Side-chain replacements in a minibinder against a STAS/SEC14 protein

The target is a STAS/SEC14 domain-containing protein from Hymenobacter.

Target sequence: MTLKFENDTTRIYYDDTIPGLVQVWNGFATGGPLREAHDALLQLQQQYGTAKSLSDLRAMRVIPRTDQQWIQETFFPQALAAGYRAVAIITSEDIFNQTSVKNILLHVGQNDTFQAEYFQDESAARAWLVQLP

Starting binder: MSKKEIRKVLRRLYARGDGVDKRFKEAHDLFRSFLAEGGGNEKDPENKELTDFFQDVYVYLEAKKDEKEKLEKKFFKKN

Modelled complex:
Amino acid sequence: MTLKFENDTTRIYYDDTIPGLVQVWNGFATGGPLREAHDALLQLQQQYGTAKSLSDLRAMRVIPRTDQQWIQETFFPQALAAGYRAVAIITSEDIFNQTSVKNILLHVGQNDTFQAEYFQDESAARAWLVQLP
Amino acid sequence: MSKKEIRKVLRRLYARGDGVDKRFKEAHDLFRSFLAEGGGNEKDPENKELTDFFQDVYVYLEAKKDEKEKLEKKFFKKN
């Protein structure tokens, strides 16, 4: 897979075996850097025409509620309009991140068929994504 | 532990400005206990409120830890 975006907390790759984007999140990603990474994700989704993403959250910490709201209300409507339909999440070791992510996804996909699934390991996450259209 | 007692502990954890590692453990353990007792059912608006409070306290503690680590890295890079 090929690195397409990087900042202090986040790397995004294109992976043609999925096909889709792979997000690797590390640490306490908030505010400007968090939103920058999501803007990059949206641009790459549009550039590659991707509908599927793997999100590796194992080393990610809690997401502030204001950032959760921004992801729900700004990022996801744009991403869904661009064709985003599925994410496989490798769950964080941090229960507070797990809660943050569940809150974000609770309200995603109004009438859309957006699919989110949680996994403990990358192999299972990739297998699930590859099977989706 | 009652929801009143949980609120009291969370207010104490939020008010302190030091000792973040011990406070992380305390907040984490309390949240696990809260969830184990059904706190995850957010049809109860008090459970939703407490979950938000837990998250806000944990975010505050993460921000304090992040600030400390940045200062320590800055110090060692100059030496």

All structures, and all verdicts on whether binding rises, falls or holds steady, are computed rather than measured.

Can candidate 1, with p.Gln55Tyr and p.Tyr58Ala, out-bind the starting binder? Prediction: yes, by a wide margin. In binder helix 3, Gln55 hydrogen-bonds to target Gln68 and touches Thr99. The larger Tyr55 lies against target Val62, Arg65 and Gln68 and hydrogen-bonds to the Ser100 backbone. Ala58 gives up the old tyrosine's contacts with target Arg61 and Asp94 but keeps Val62 and Phe96. The ring may fit better at 55, though neither replacement is tested alone. Both enter the parent sequence, the best design so far, on which new candidates are built.

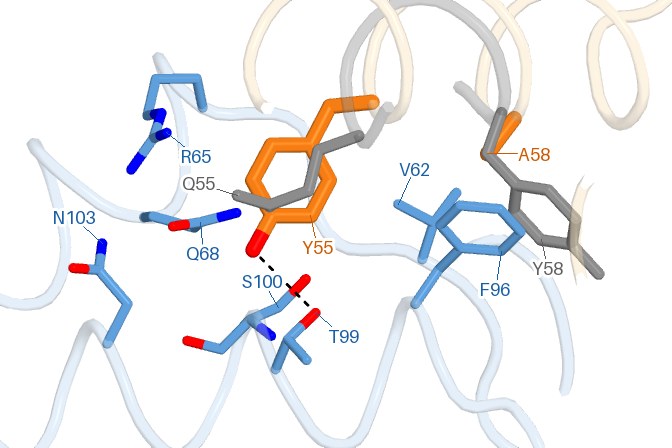
Replacements p.Gln55Tyr and p.Tyr58Ala (old side chains gray, new orange) near target Val62, Arg65, Gln68, Phe96 and Ser100 (blue). In every panel, a dashed line is a polar contact in that particular model; the description keeps to bonds found in a majority of the models.

Does candidate 2 bind better with p.Thr51Trp and p.Val59Ile? Prediction: no, far worse. In helix 3, binder Thr51 only grazes target Arg65, whereas Trp51 rests on target Thr99. Ile59 keeps valine's contacts with target Val62 and Pro64 but loses Phe28. Added bulk at either position may unsettle the helix's fit.

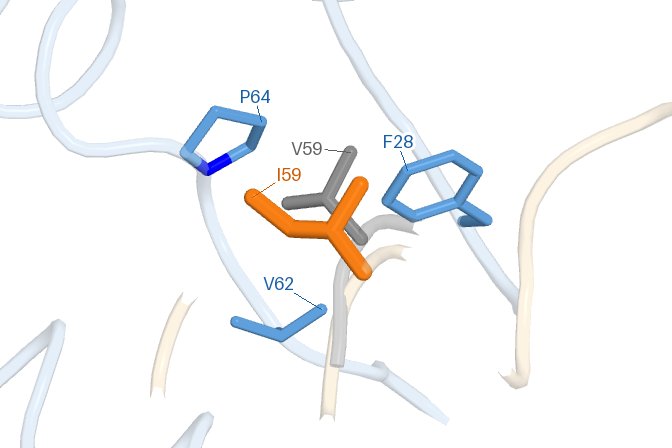
Replacement p.Val59Ile beside target Phe28, Val62 and Pro64.

Do p.Phe31Ser and p.Glu42Ala improve or worsen binding in candidate 3? Prediction: they worsen it greatly. Binder Phe31, in helix 2, covers target Ile95, Phe96 and Thr99, while the binder's loop residue Glu42 forms a salt bridge with target Arg65. The candidate cannot be placed reliably on the target, plausibly because it lacks both the ring and the charge.

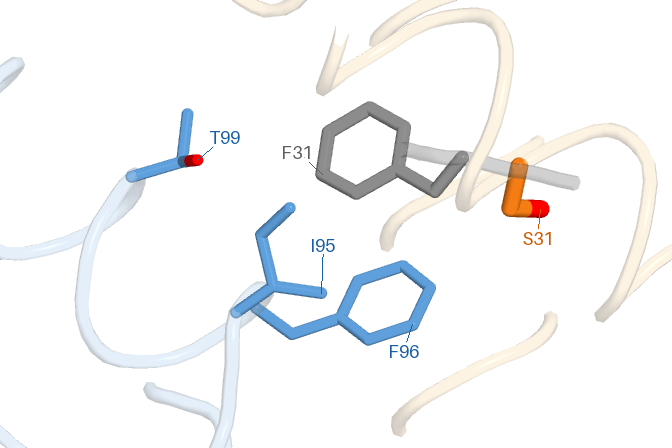
Replacement p.Phe31Ser with target Ile95, Phe96 and Thr99.

How do p.Phe24Glu and p.Phe54Trp rate in candidate 4? Prediction: harmful, most likely. In helix 2, Glu24 trades phenylalanine's packing against target Arg61 and Phe96 for a salt bridge to Arg61. Binder Trp54 touches target Phe96, as Phe54 does. The charge pair may not repay the lost nonpolar contact, or tryptophan may fit poorly.

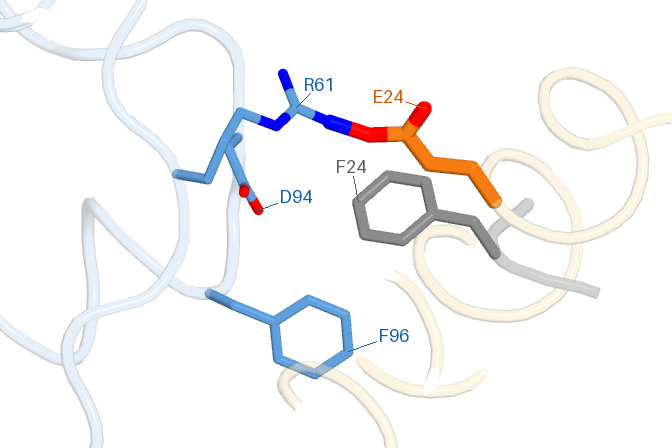
Replacement p.Phe24Glu near target Arg61, Asp94 and Phe96.

Claim: candidate 5, with p.Asp66Val, binds better than the parent sequence. Agree or disagree? Prediction: disagree; it binds worse. Asp66, in binder helix 3, has no lasting target contact, while Val66 reaches target Phe28. Binder Tyr55 and Glu62 also gain packing, so the contacts do not explain the decline.

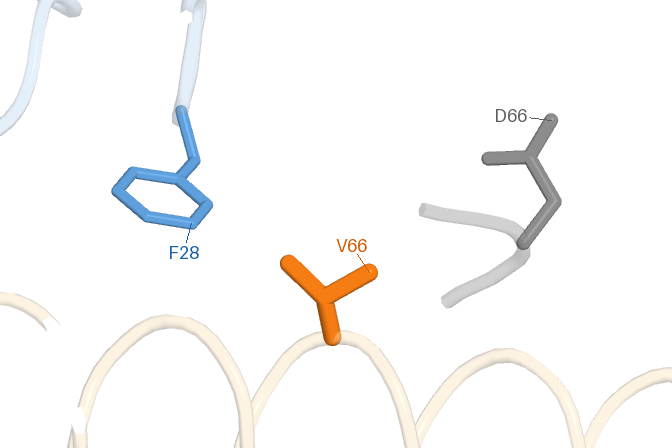
Replacement p.Asp66Val near target Phe28, with the old binder overlaid on the new pose.

Can candidate 6, with p.Ala27Phe and p.Phe31Leu, out-bind the parent sequence? Prediction: no, it falls far short. Binder Ala27 and Phe31 both meet target Phe96 from helix 2, and no trustworthy arrangement emerges once they are replaced. A ring at 27 may crowd this patch, or leucine may cover it less well.

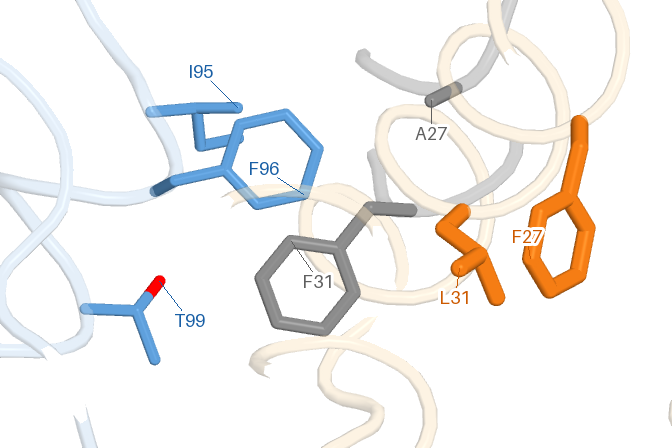
Replacements p.Ala27Phe and p.Phe31Leu with target Ile95, Phe96 and Thr99.

Does candidate 7 bind better with p.Glu42Arg and p.Ala58Glu? Prediction: no, much worse. Its placement is uncertain, but the old contacts suggest two causes. Binder Arg42 could repel target Arg65, and binder Glu58 puts a charge where alanine meets the target's nonpolar Val62 and Phe96.

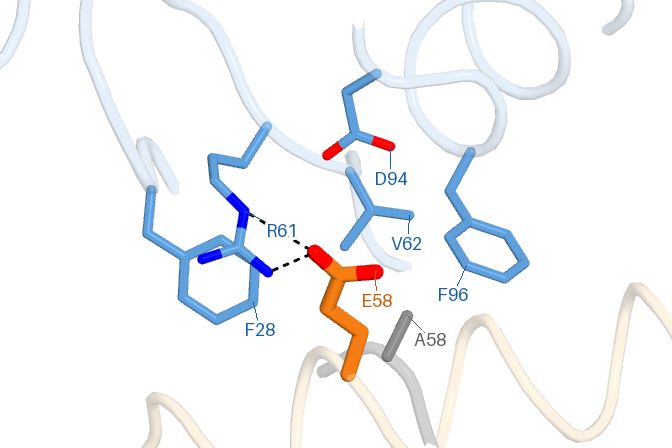
Replacement p.Ala58Glu with target Arg61, Val62, Asp94 and Phe96.

Does p.Arg16Pro improve or worsen binding in candidate 8? Prediction: it worsens it sharply. Neither side chain at this binder loop position steadily touches the target. Binder Val59 loses its contact with target Val62, but that hardly explains so large a drop.

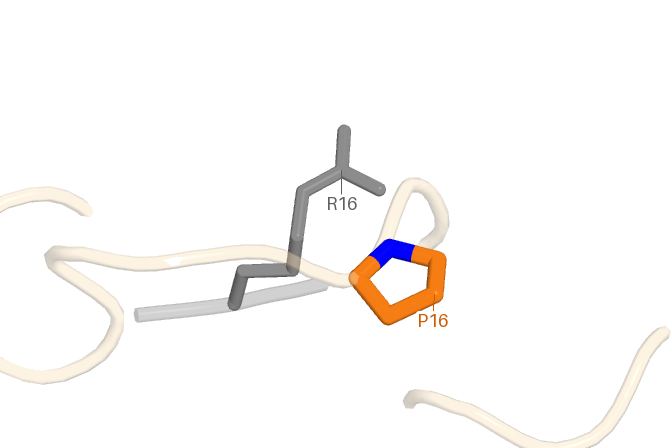
Replacement p.Arg16Pro, with the old binder overlaid on the new pose.

How do p.Asp52Ser and p.Val59Phe rate in candidate 9? Prediction: very harmful, most likely. In helix 3, Ser52 touches and hydrogen-bonds to target Arg65 but forfeits aspartate's salt bridge. Phe59 keeps target Phe28 and Val62 while exchanging Pro64 for Thr30. Binder Ala27 and His28 also lose contacts, suggesting a shift in how the helices sit.

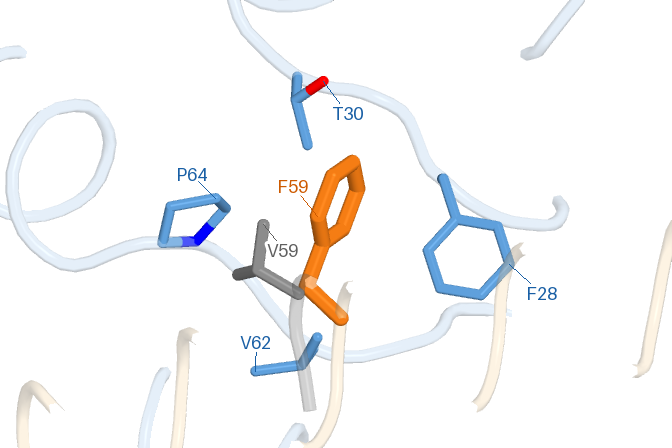
Replacement p.Val59Phe among target Phe28, Thr30, Val62 and Pro64.

Claim: candidate 10, with p.Phe24Ile and p.Asp66Val, binds better than the parent sequence. Agree or disagree? Prediction: agree, it binds better. Unlike Phe24, Ile24 only brushes target Arg61 and leaves Phe96, while Val66 meets target Phe28. Binder Tyr55 now packs against target Phe96 and hydrogen-bonds to its backbone, and binder Arg32 reaches target Ile95. Since p.Asp66Val alone fares worse, Ile24 makes the difference here, perhaps by letting the helices settle around the target's Phe96. Both replacements join the parent sequence.

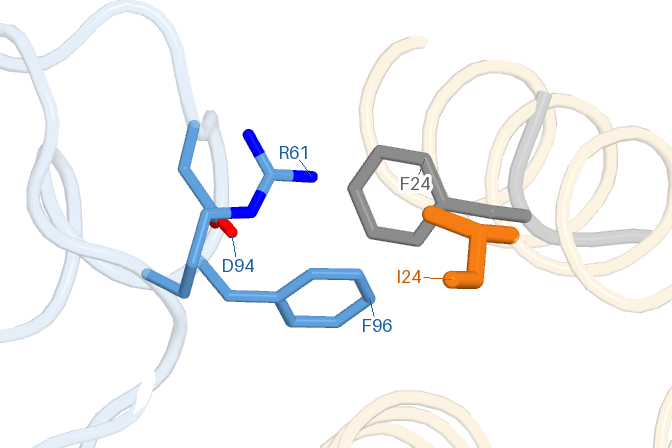
Replacement p.Phe24Ile near target Arg61, Asp94 and Phe96.

Can candidate 11, with p.Ala58Leu and p.Glu62Ile, out-bind the parent sequence? Prediction: no, it falls short. Leu58 touches the same target residues as alanine. One helical turn along, Ile62 removes a negative charge near target Asp94 but loses glutamate's salt bridge to target Arg61 and its contact with Val62. Those losses, or crowding at 58, may be responsible.

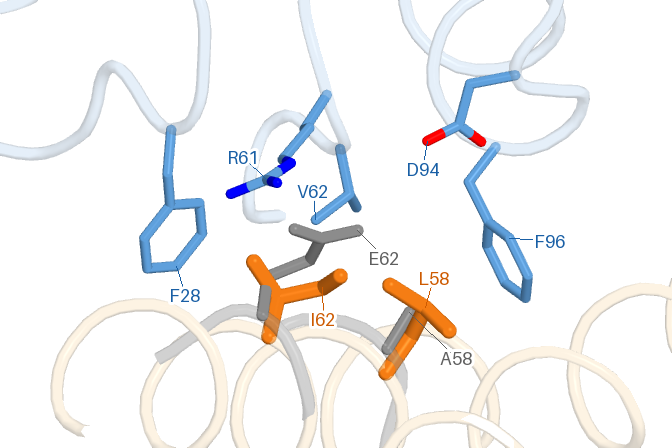
Replacements p.Ala58Leu and p.Glu62Ile near target Phe28, Arg61, Val62, Asp94 and Phe96.

Does candidate 12 bind better with p.Val66Arg? Prediction: no, about the same. Arg66 still lies against target Phe28 and adds a hydrogen bond to its backbone. Arginine's long hydrocarbon stem may stand in for valine. The parent sequence keeps Val66.

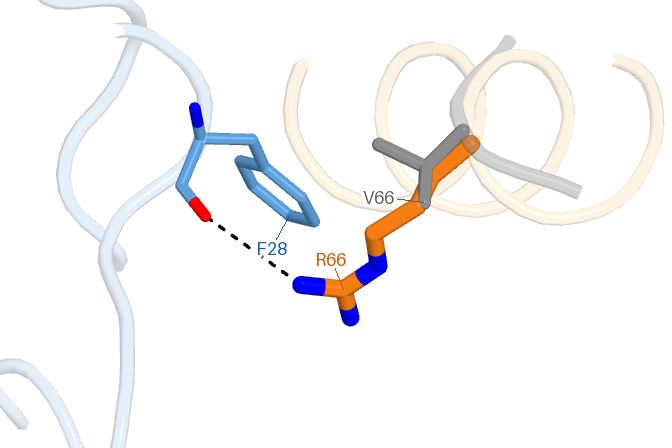
Replacement p.Val66Arg beside target Phe28.

Does p.Arg32Ile improve or worsen binding in candidate 13? Prediction: it worsens it. Both side chains touch target Ile95 from helix 2, so the contacts offer no clear reason. Isoleucine branches close to the backbone and may suit this helix less well.

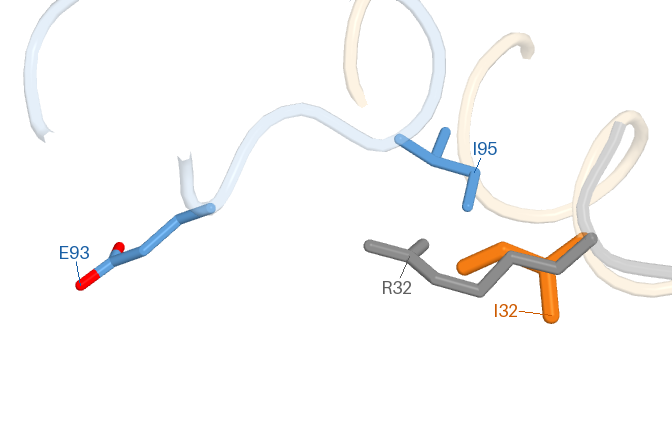
Replacement p.Arg32Ile near target Glu93 and Ile95.

How do p.Phe31Ile and p.Glu42Arg rate in candidate 14? Prediction: very harmful, most likely. Ile31 keeps target Ile95 and Phe96 but misses Thr99, and binder His28 and Leu35 lose hold of target Ile95. Arg42 gives up the salt bridge to target Arg65 and merely skims Asn103. Thinner packing and the reversed charge could both contribute.

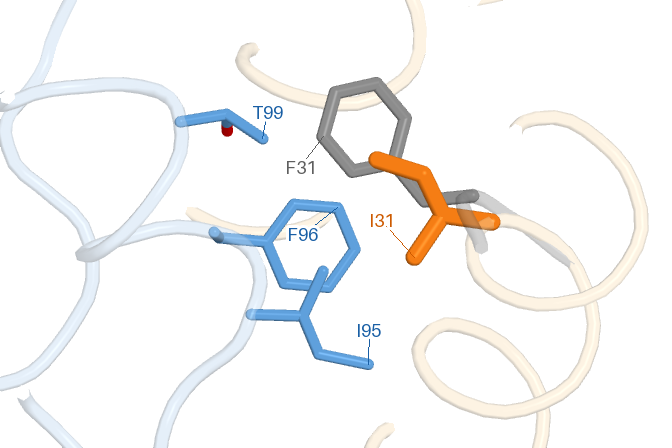
Replacement p.Phe31Ile with target Ile95, Phe96 and Thr99.

Claim: candidate 15, with p.Ala58Trp and p.Glu62Trp, binds better than the parent sequence. Agree or disagree? Prediction: disagree; it binds far worse. No dependable model of the complex results. Two large rings may not fit where binder Ala58 and Glu62 meet target Val62, and tryptophan cannot form the salt bridge to target Arg61.

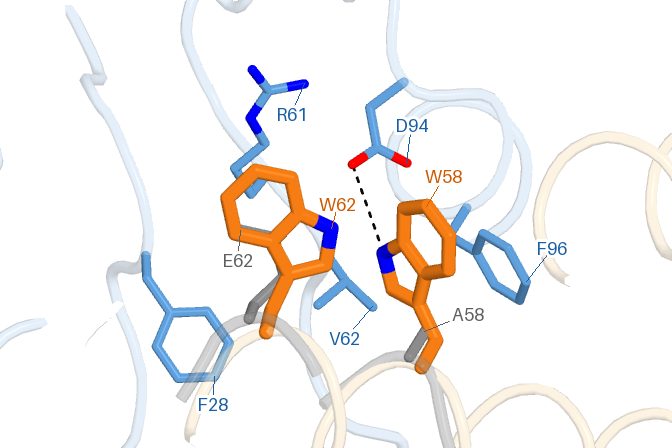
Replacements p.Ala58Trp and p.Glu62Trp with target Phe28, Arg61, Val62 and Phe96.

Can candidate 16, with p.Val59Asp, out-bind the parent sequence? Prediction: no, it falls short. Binder Val59 nestles among target Phe28, Val62 and Pro64, whereas Asp59 keeps only Pro64. A carboxylate, which prefers water, probably suits this nonpolar patch poorly.

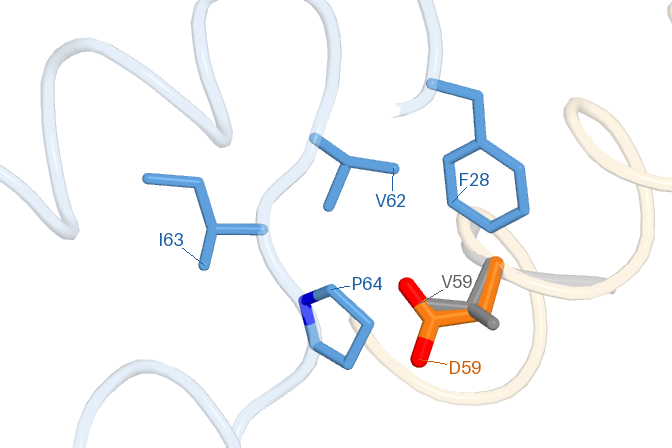
Replacement p.Val59Asp near target Phe28, Val62, Ile63 and Pro64.

Does candidate 17 bind better with p.Arg16Pro? Prediction: yes, better. The loop position still makes no steady target contact, while binder Tyr55 swaps packing against target Ser100 for a further hydrogen bond to it. That swap also appears in candidates that fare worse, so the contacts leave the gain unexplained. Proline restricts the backbone, and the contrast with candidate 8 suggests its effect depends on binder positions 24 and 66. Pro16 joins the parent sequence.

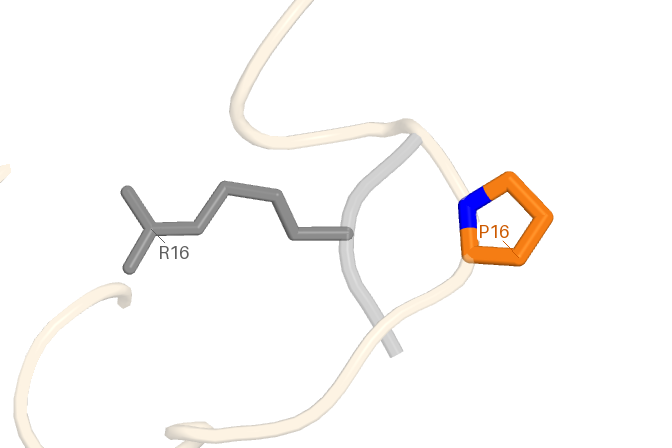
Replacement p.Arg16Pro, with the old binder superimposed on the new pose.

Does p.Tyr55Phe improve or worsen binding in candidate 18? Prediction: neither; it looks neutral. Phe55 loses tyrosine's hydrogen bonds to target Phe96 and Ser100, but still packs against Val62, Arg65 and Phe96 and adds Thr99. The ring seems to matter more than its hydroxyl. The parent sequence keeps Tyr55.

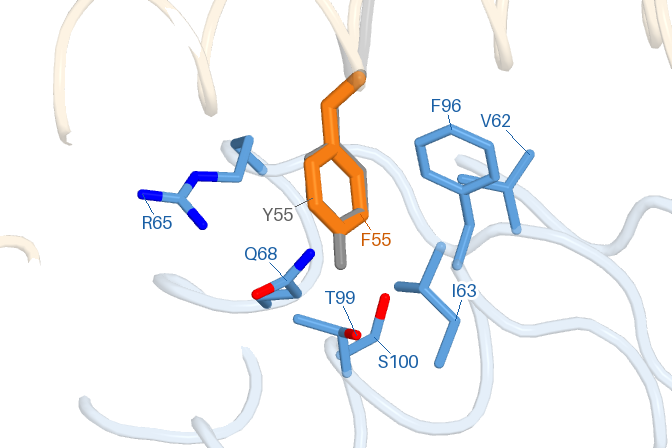
Replacement p.Tyr55Phe among target Val62, Arg65, Phe96, Thr99 and Ser100.

The best design overall is candidate 17, which is predicted to bind far better than the starting binder. It carries p.Arg16Pro, p.Phe24Ile, p.Gln55Tyr, p.Tyr58Ala and p.Asp66Val.

Final sequence: MSKKEIRKVLRRLYAPGDGVDKRIKEAHDLFRSFLAEGGGNEKDPENKELTDFFYDVAVYLEAKKVEKEKLEKKFFKKN

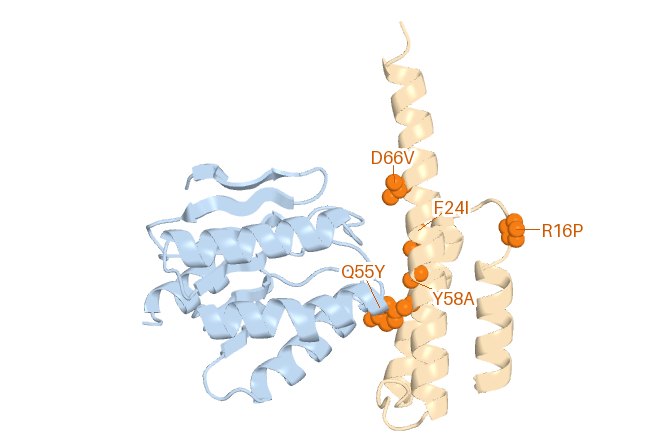
The final complex, with the target pale blue, the binder pale orange and side chains that differ from the start as orange spheres.

For this target, the predictions favor close nonpolar packing from two binder helices. In helix 2, they favor Phe31 over target Ile95, Phe96 and Thr99, with arginine rather than isoleucine at 32. In helix 3, they favor tyrosine or phenylalanine at 55, a small alanine at 58, and a compact valine at 59 against target Phe28, Val62 and Pro64. Around this core they favor acidic side chains, with binder Glu42 and Asp52 facing target Arg65 and binder Glu62 facing target Arg61.

Other preferences depend on context. Binder Ile24 is favored alongside valine or arginine at 66, and Pro16 only once Ile24 and Val66 are present. The predictions discourage shrinking binder residue 31, enlarging 58 or 59, putting an acid at either, and giving up the salt bridges. Most of these warnings come from paired replacements, so each position's share remains uncertain.